# Lecture Notes: An Antibody Fv Against a DUF2442 Domain-Containing Protein

The target is a DUF2442 domain-containing protein from *Ruminococcus*.

Target sequence: MKTVISVQPLSNYRLLLEFDNGEKRIGDISPLLAKPVFTFLKDTVFFNAVYIECGAVTWKDQNGNEVDICPDKLYMDSVPA

Starting antibody, heavy and light variable domains: VH: QVQLQQSAAELARPGASVKMSCKASGYTFTRHEMHWIKQRPGQGLEWIGYILPSAGFTEYNQKFRDKTTLTADKSSSTAYMQLSSLTSEDSAVYYCARHNLDYQLLAYWGQGTLVTVSA VL: QAVVTQESALTTSPGETVTLTCRSSTGAITDTMSANWVQEKPDHLFTGLIGGTSNRFPGVPARFSGSLIGDKAALTITGAQTEDEAIYFCALFFGPYSVFGGGTKLTVL

Structure prediction before any mutation:
Amino acid sequence: MKTVISVQPLSNYRLLLEFDNGEKRIGDISPLLAKPVFTFLKDTVFFNAVYIECGAVTWKDQNGNEVDICPDKLYMDSVPA
Amino acid sequence: QVQLQQSAAELARPGASVKMSCKASGYTFTRHEMHWIKQRPGQGLEWIGYILPSAGFTEYNQKFRDKTTLTADKSSSTAYMQLSSLTSEDSAVYYCARHNLDYQLLAYWGQGTLVTVSA
Amino acid sequence: QAVVTQESALTTSPGETVTLTCRSSTGAITDTMSANWVQEKPDHLFTGLIGGTSNRFPGVPARFSGSLIGDKAALTITGAQTEDEAIYFCALFFGPYSVFGGGTKLTVL
């Protein structure tokens, strides 16, 4: 199981990620923006406020609820940096 | 206030290399992408690539991948672009531009560095 | 290889509304392409106006707005002024790379 140890927002709904195995990878979040739970991220004020909670990339939505991405799914869907 | 000050014009011969600079002030240099753009007369603008200084992370337009090297010196808040194996097609004005994540915009541009390659 | 197309030139008059367009060879422009509008004034003076399709940068006059119209991105100047005479470039994001259009020369007479 992979965990994320650092995250930094990049332009155009992408994230620069470092996983606990030392790999740096690029996650493209734009495909997720079509899903209702992630549509709030279209607003870059929310997207850019990304953080890590318990090894997962996390945001707070407009209601203050935490929304995260499974680290293993993010690892499989990301590409090497 | 954000300022991007680029280095002076370069005159070079074919086959040489040049390295130009973009000194940034007025923002946290390491946390913002620095983009580079080429402008040839009558050819419009071509996106070259960017560097994120905090990580040294770069992405390049494939056309420029073998031509250019993007680096940054965090201690001097300066981004660099090196052009190698110069040809006349490399004669252009080159700009640095800082990306603003909140507006998803290449908001601030340097004044440009003219590179002239002549035989 | 995506191609981004803009009108080569447009002419307007002070006080008129003018719309500049930006088209992608890949099809309809979406918000994830983060359309940028950048102004070039004489002496190679570049200024970012609009990013993310419609986000006007602070300090940019309110007469500038960005939108999607049909399949295209658009820059609308409502009540053009003589100082708006410039070249306007759009840029679109296509995965890891960006592409600029050829630029539109706007003349205000």

Every structure and every change in binding described here was computed, and none has been confirmed by measurement. H: and L: mark the antibody's heavy and light chains, each numbered sequentially; residues without a prefix belong to the target.

## The CDR-H3 loop and its light-chain neighbour

The first mutant, H:E59A/H:L101P, is compared with the starting antibody, our first reference. Its predicted affinity is far lower. In the reference, H:E59 in CDR-H2 forms a salt bridge with R14, while H:L101 in CDR-H3 packs on P9 and L10 and its backbone hydrogen-bonds to N48. In the mutant, neither new residue is placed reliably by the model. Alanine cannot form a salt bridge and proline restricts the backbone, so either change could plausibly hurt; the pair does not say which matters more. The reference stays.

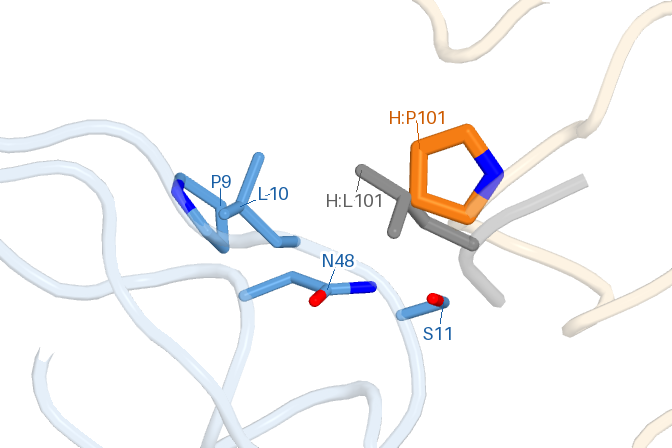
Close-up of H:L101P with target residues P9, L10, S11 and N48; the old side chain is gray, the new one orange and the target blue. The close-ups each come from a single predicted structure, whose polar contacts are dashed; the text counts only contacts that most of the models share.

Next comes H:H99Y/L:F93Y, which is predicted to strengthen binding. H:H99 in CDR-H3 packs on S11, and tyrosine keeps that contact. L:F93 in CDR-L3 packs on N12, in a target loop; tyrosine still does so and adds a hydrogen bond to R14. The added hydroxyl probably helps, since it gives an aromatic ring a polar partner, but the two changes were made together and the gain belongs to the pair. This mutant becomes the reference.

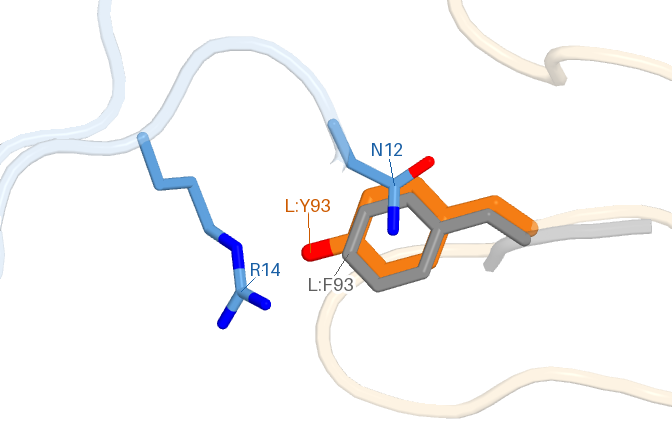
Close-up of L:F93Y with target residues N12 and R14.

H:Q104F is a single change near the end of CDR-H3, and it brings a predicted loss of affinity. The glutamine hydrogen-bonds to Y13 and packs on T44. Phenylalanine packs on Y13, T44 and F47, and the backbone of H:R31 gains a hydrogen bond to Q8. More contact does not mean better predicted binding here. A likely reason is that phenylalanine has no polar group to replace the glutamine's bond to Y13. The reference is unchanged.

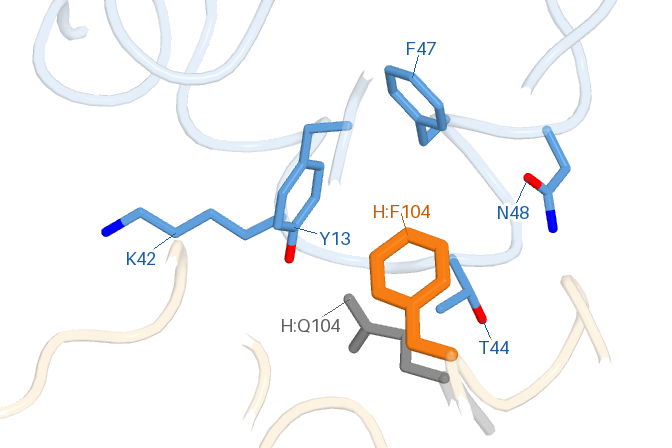
Close-up of H:Q104F with target residues Y13, K42, T44, F47 and N48.

H:L101P now appears alone, and it is predicted to destabilize the complex severely. In the current reference, H:L101 packs on L10 and S11, both in a target strand; the proline has no reliable modelled position. The result shows that this change is very damaging without any help from H:E59A, whose own share in the first mutant remains unknown. Proline's rigid ring may prevent the loop from holding its shape. The reference carries on as before.

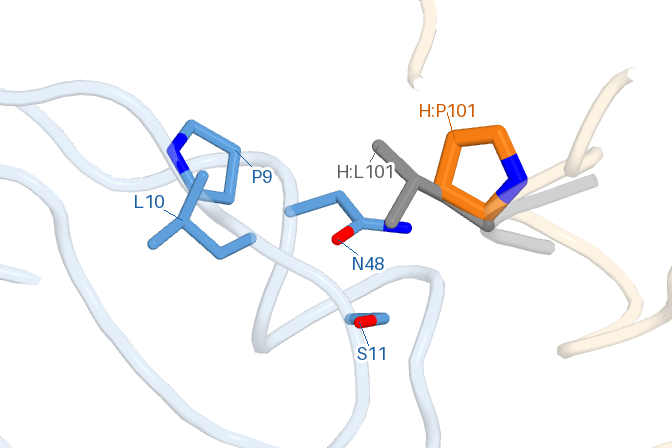
Close-up of H:L101P with target residues P9, L10, S11 and N48.

## CDR-H1, CDR-H2 and the H3 tip

H:E33D/H:Y50L is predicted to weaken binding greatly. H:E33 in CDR-H1 hydrogen-bonds through its side chain to both the side chain and the backbone of S11, and packs on that residue too. Aspartate retains only the hydrogen bond to the S11 side chain. H:Y50 in CDR-H2 hydrogen-bonds to R14, whereas leucine makes only marginal contact there. Aspartate has the same charge as glutamate but a shorter reach, which may explain the thinner contact with S11. The pair leaves the blame undivided, and the reference stands.

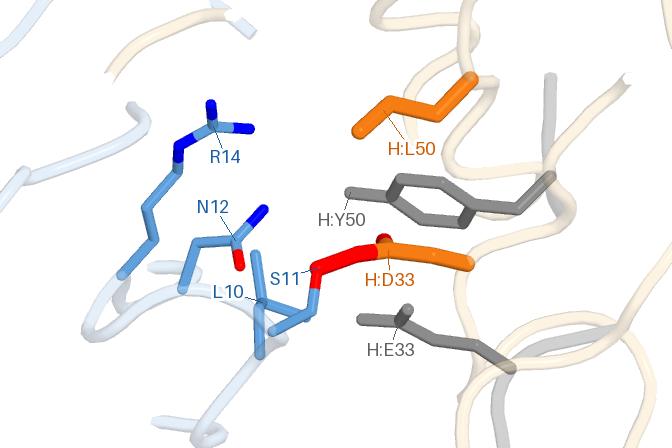
Close-up of H:E33D/H:Y50L with target residues L10, S11, N12 and R14.

With H:S54P/L:P96H, predicted affinity is lower. H:S54 in CDR-H2 hydrogen-bonds to Q8; the proline has no lasting contact with the target. L:P96 in CDR-L3 makes no steady contact either before or after its change to histidine. The visible difference is therefore at position 54, where proline's side chain cannot hydrogen-bond, although an indirect effect of L:P96H cannot be excluded. This mutant is not carried forward.

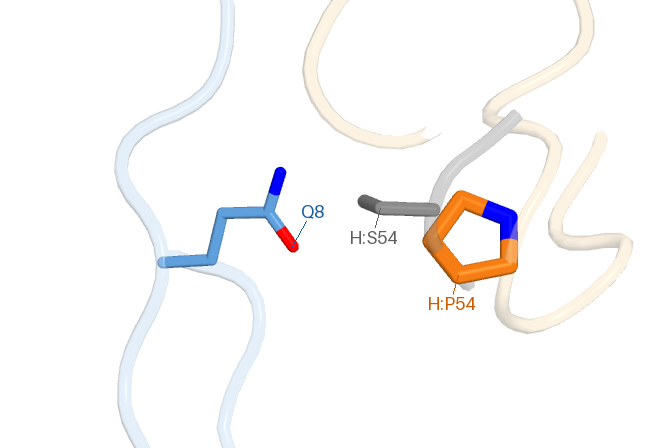
Close-up of H:S54P with target residue Q8.

H:L101A/H:D102L changes two neighbours in CDR-H3, and the predicted loss is large. H:L101 packs on L10 and S11. Beside it, H:D102 hydrogen-bonds through its backbone to T44 and through its side chain to N48, both on a target helix. Neither replacement is confidently positioned. Alanine offers less greasy surface and leucine cannot replace aspartate's polar side chain, so the combination plausibly undermines both contacts. The individual contributions cannot be separated, and the reference remains in place.

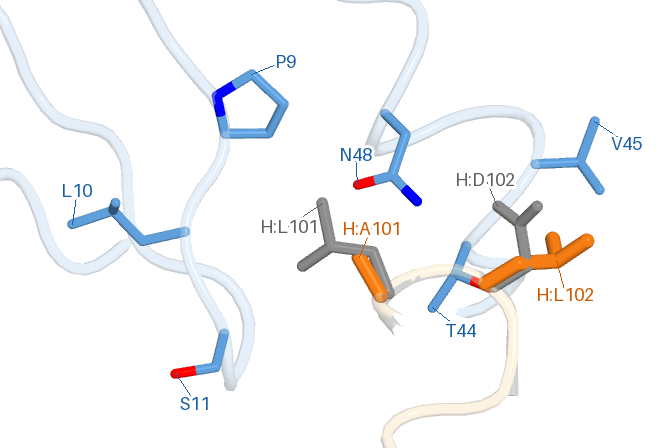
Close-up of H:L101A/H:D102L with target residues P9, L10, S11, T44, V45 and N48.

H:Y50M is a single change in CDR-H2, and it is predicted to be strongly advantageous. The tyrosine's hydrogen bond to R14 disappears, and methionine only grazes that arginine. The listed contacts do not explain the gain. They do teach something, however: losing the bond from position 50 to R14 is not damaging in itself, so it is a poor explanation for the weakness of H:E33D/H:Y50L. Suspicion there shifts towards H:E33D, although leucine and methionine are not the same residue. H:Y50M is now part of the reference.

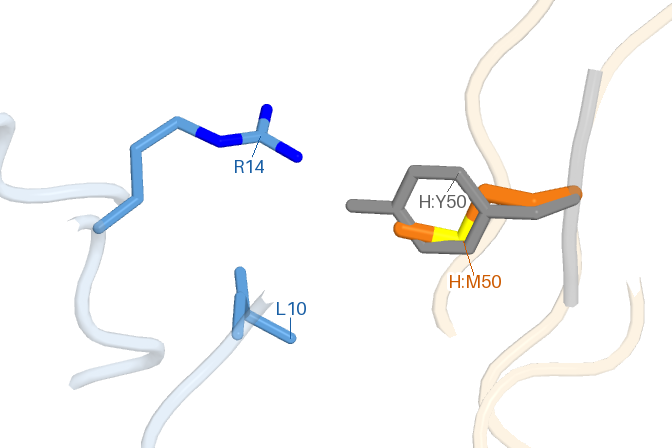
Close-up of H:Y50M with target residues L10 and R14.

## From Q8 to the helix at N48

H:S54R/H:Y99M is predicted to be damaging, to a clear but not extreme degree. Serine's hydrogen bond to Q8 gives way to slight contact from arginine, while methionine packs on S11 just as tyrosine did. Elsewhere, H:L101 packs on S11, the side chain of H:Q104 hydrogen-bonds to the N12 backbone, and L:D31 forms a salt bridge with K42. These additions do not rescue the mutant. Replacing a small polar residue with a long charged one may be part of the cost, but the loss of tyrosine's aromatic ring could contribute too. The reference holds.

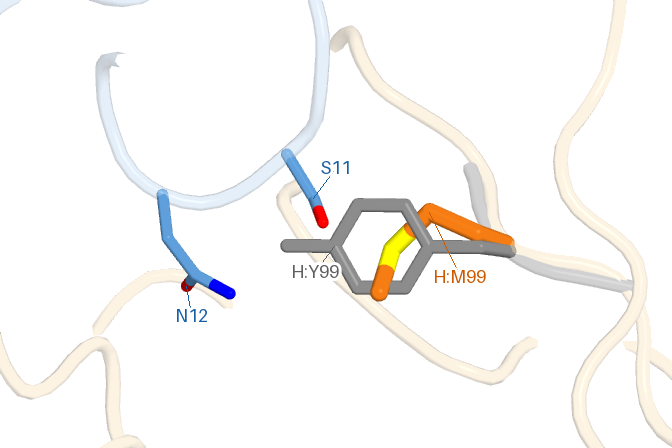
Close-up of H:Y99M with target residues S11 and N12.

H:T30K/H:L101S lowers predicted affinity. H:T30 in CDR-H1 has only slight contact with Q8, and lysine has none that persists. H:L101 packs on P9 and L10 while its backbone bonds to N48. Serine loses that packing; its backbone bonds to T44 instead, and its side chain bonds to N48. H:Q104 also loses its hydrogen bond to Y13. The likeliest inference is that serine's polar contacts do not make up for leucine's lost greasy surface, though H:T30K may share responsibility. The reference is kept.

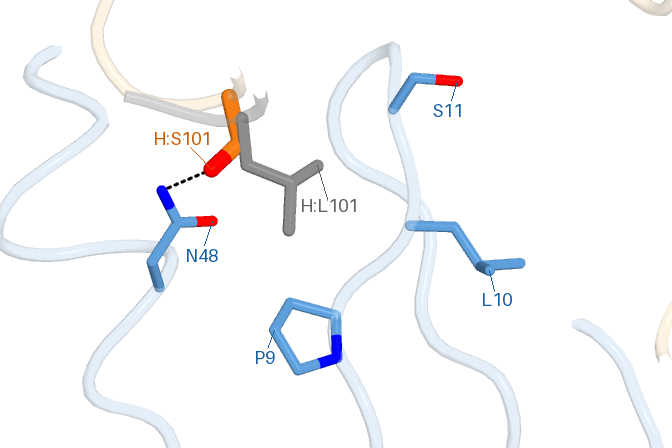
Close-up of H:L101S with target residues P9, L10, S11 and N48.

H:L101H tests the same position alone, and again the complex is predicted to be weaker. Histidine still packs on L10 but loses the contact with P9, and the backbone hydrogen bond to N48 is gone. Histidine is bulky enough to touch the strand, yet more polar than leucine, which may suit this greasy contact less well. The reference does not change.

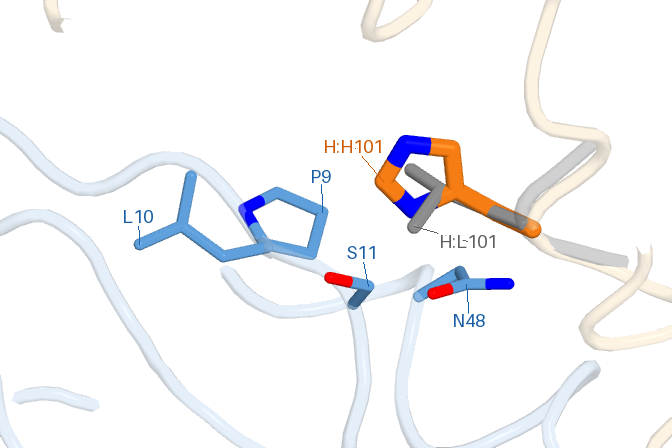
Close-up of H:L101H with target residues P9, L10, S11 and N48.

## CDR-H2 and the light-chain loops

H:G56D/H:N100D gives a predicted gain in affinity. One change lies in CDR-H2 and the other in CDR-H3, and both introduce negative charge. Neither position has steady contact with the target before or after, so the contacts do not explain the improvement, nor do they show which aspartate matters. Both pass into the new reference.

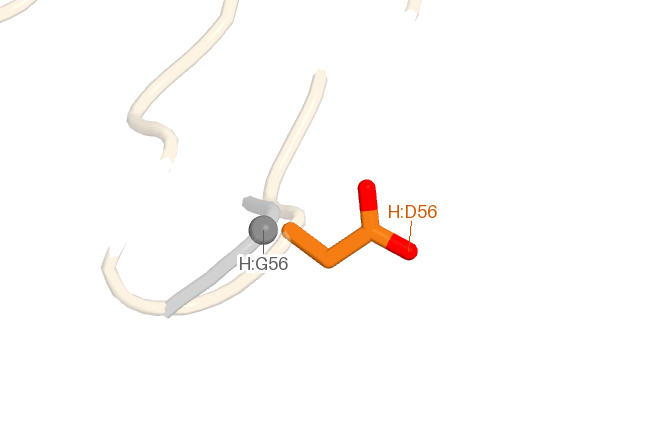
Close-up of H:G56D, with no target residue close enough to be drawn.

H:F57L/L:Y93W also strengthens predicted binding. H:F57 in CDR-H2 packs on L10, L16, I26 and A81; leucine keeps all of these contacts except L16. In the current reference, L:Y93 packs on N12, and tryptophan packs on both N12 and R14. Meanwhile, H:S54 loses its hydrogen bond to Q8, so that bond is evidently not essential to a predicted gain. Tryptophan's larger aromatic surface may be what helps, but the pair does not prove it. This mutant becomes the reference.

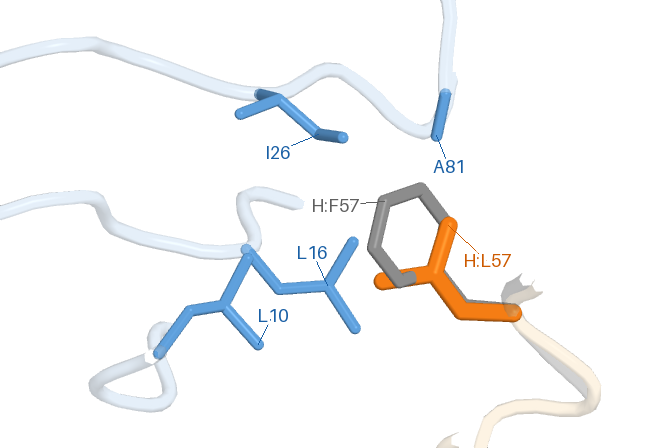
Close-up of H:F57L with target residues L10, L16, I26 and A81.

H:R31L/H:L57F leaves predicted affinity about the same. H:R31 in CDR-H1 makes slight contact with Q8, and leucine makes none that lasts. Phenylalanine at position 57 regains L16 while keeping L10, I26 and A81. The H:S54 bond to Q8 returns and H:L101 packs on S11, still without a predicted benefit. Leucine and phenylalanine are both greasy, which may be why position 57 accepts either, though opposing effects from the two changes could also cancel. The reference stays.

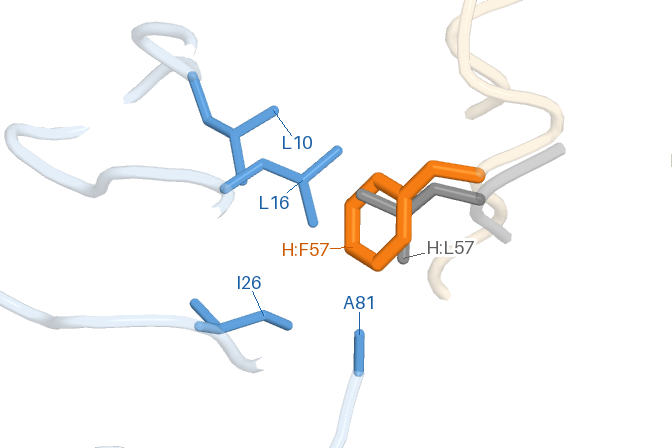
Close-up of H:L57F with target residues L10, L16, I26 and A81.

H:R31Q, on its own, is predicted to be tolerated, with essentially no change. Both arginine and glutamine touch Q8 only lightly. With so little contact at stake, removing the positive charge seems to matter little. The reference is retained.

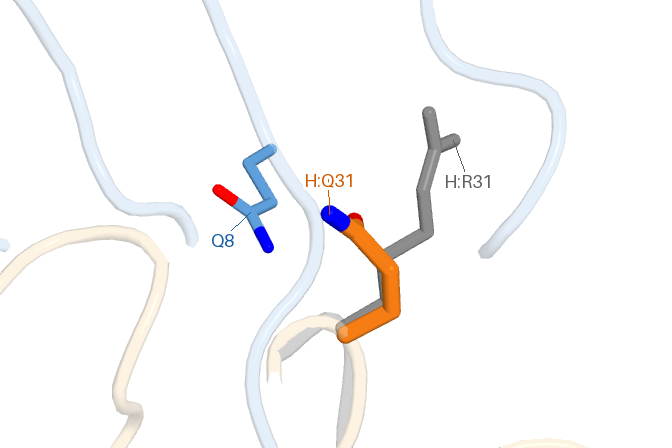
Close-up of H:R31Q with target residue Q8.

H:D102Q/L:S34H is predicted to weaken binding. Glutamine keeps the backbone hydrogen bond to T44 but loses the side-chain bond to N48. L:S34 in CDR-L1 has slight contact with N12 and Y13; histidine packs on both and hydrogen-bonds to S30 and the N12 backbone. H:Y99 and H:Q104 also gain hydrogen bonds to the N12 backbone, and H:Q104 now packs on Y13 but gives up its hydrogen bond to Y13 and its packing on T44. The loss of aspartate's charged side chain beside N48 may outweigh the new contacts, but the pair leaves this open. The reference remains.

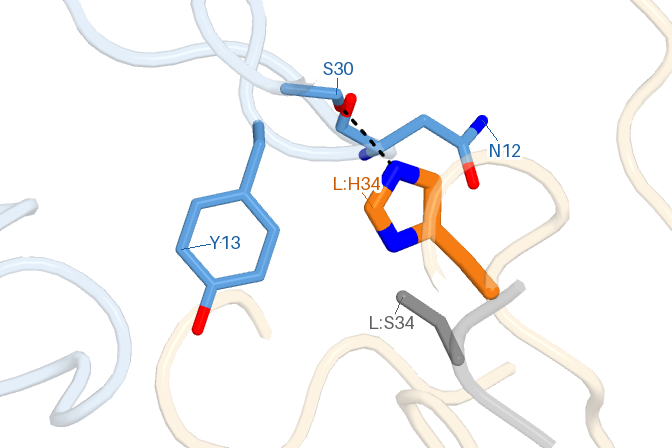
Close-up of L:S34H with target residues N12, Y13 and S30.

The best design overall is therefore the H:F57L/L:Y93W mutant, which also carries H:H99Y, H:Y50M, H:G56D and H:N100D. Its predicted affinity is far higher than that of the starting antibody.

Final antibody, heavy and light variable domains: VH: QVQLQQSAAELARPGASVKMSCKASGYTFTRHEMHWIKQRPGQGLEWIGMILPSADLTEYNQKFRDKTTLTADKSSSTAYMQLSSLTSEDSAVYYCARYDLDYQLLAYWGQGTLVTVSA VL: QAVVTQESALTTSPGETVTLTCRSSTGAITDTMSANWVQEKPDHLFTGLIGGTSNRFPGVPARFSGSLIGDKAALTITGAQTEDEAIYFCALWFGPYSVFGGGTKLTVL

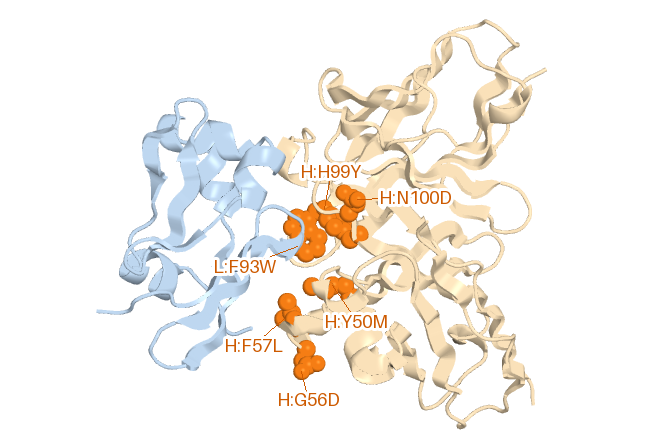
The whole final complex, with the target pale blue, the binder pale orange and the side chains that differ from the start shown as orange spheres.

## What this target wants from a binder

The predictions favor a greasy, well-shaped CDR-H3 tip. Leucine at H:101 packs on P9 and L10, and proline, alanine, serine and histidine all come out worse there. Proline and histidine do so alone; alanine and serine were tested only in pairs. Avoid proline above all.

Next to it, the predictions favor aspartate at H:102, facing T44 and N48, although both replacements came with a partner change. At H:104, they favor polar glutamine over phenylalanine, even though phenylalanine touches more of the target.

Around S11 and R14, glutamate at H:33 looks worth keeping, since its shortening to aspartate accompanied a large loss. H:E59 offers R14 an opposite charge, but its value was never isolated. Methionine at H:50 is clearly favored over tyrosine, for reasons the contacts do not reveal.

On the greasy patch of L10, I26 and A81, position H:57 seems to accept leucine or phenylalanine. A large aromatic at L:93 suits N12 and R14; tyrosine and then tryptophan each arrived with a predicted gain, but always in a pair. Tyrosine at H:99 has similar, equally indirect support.

H:31 appears to be a tolerant position. At H:54, proline and arginine are best avoided, although serine's bond to Q8 is dispensable. The broader lesson is to protect the contacts that matter rather than count them: several mutants gained contacts and were still predicted to bind less well.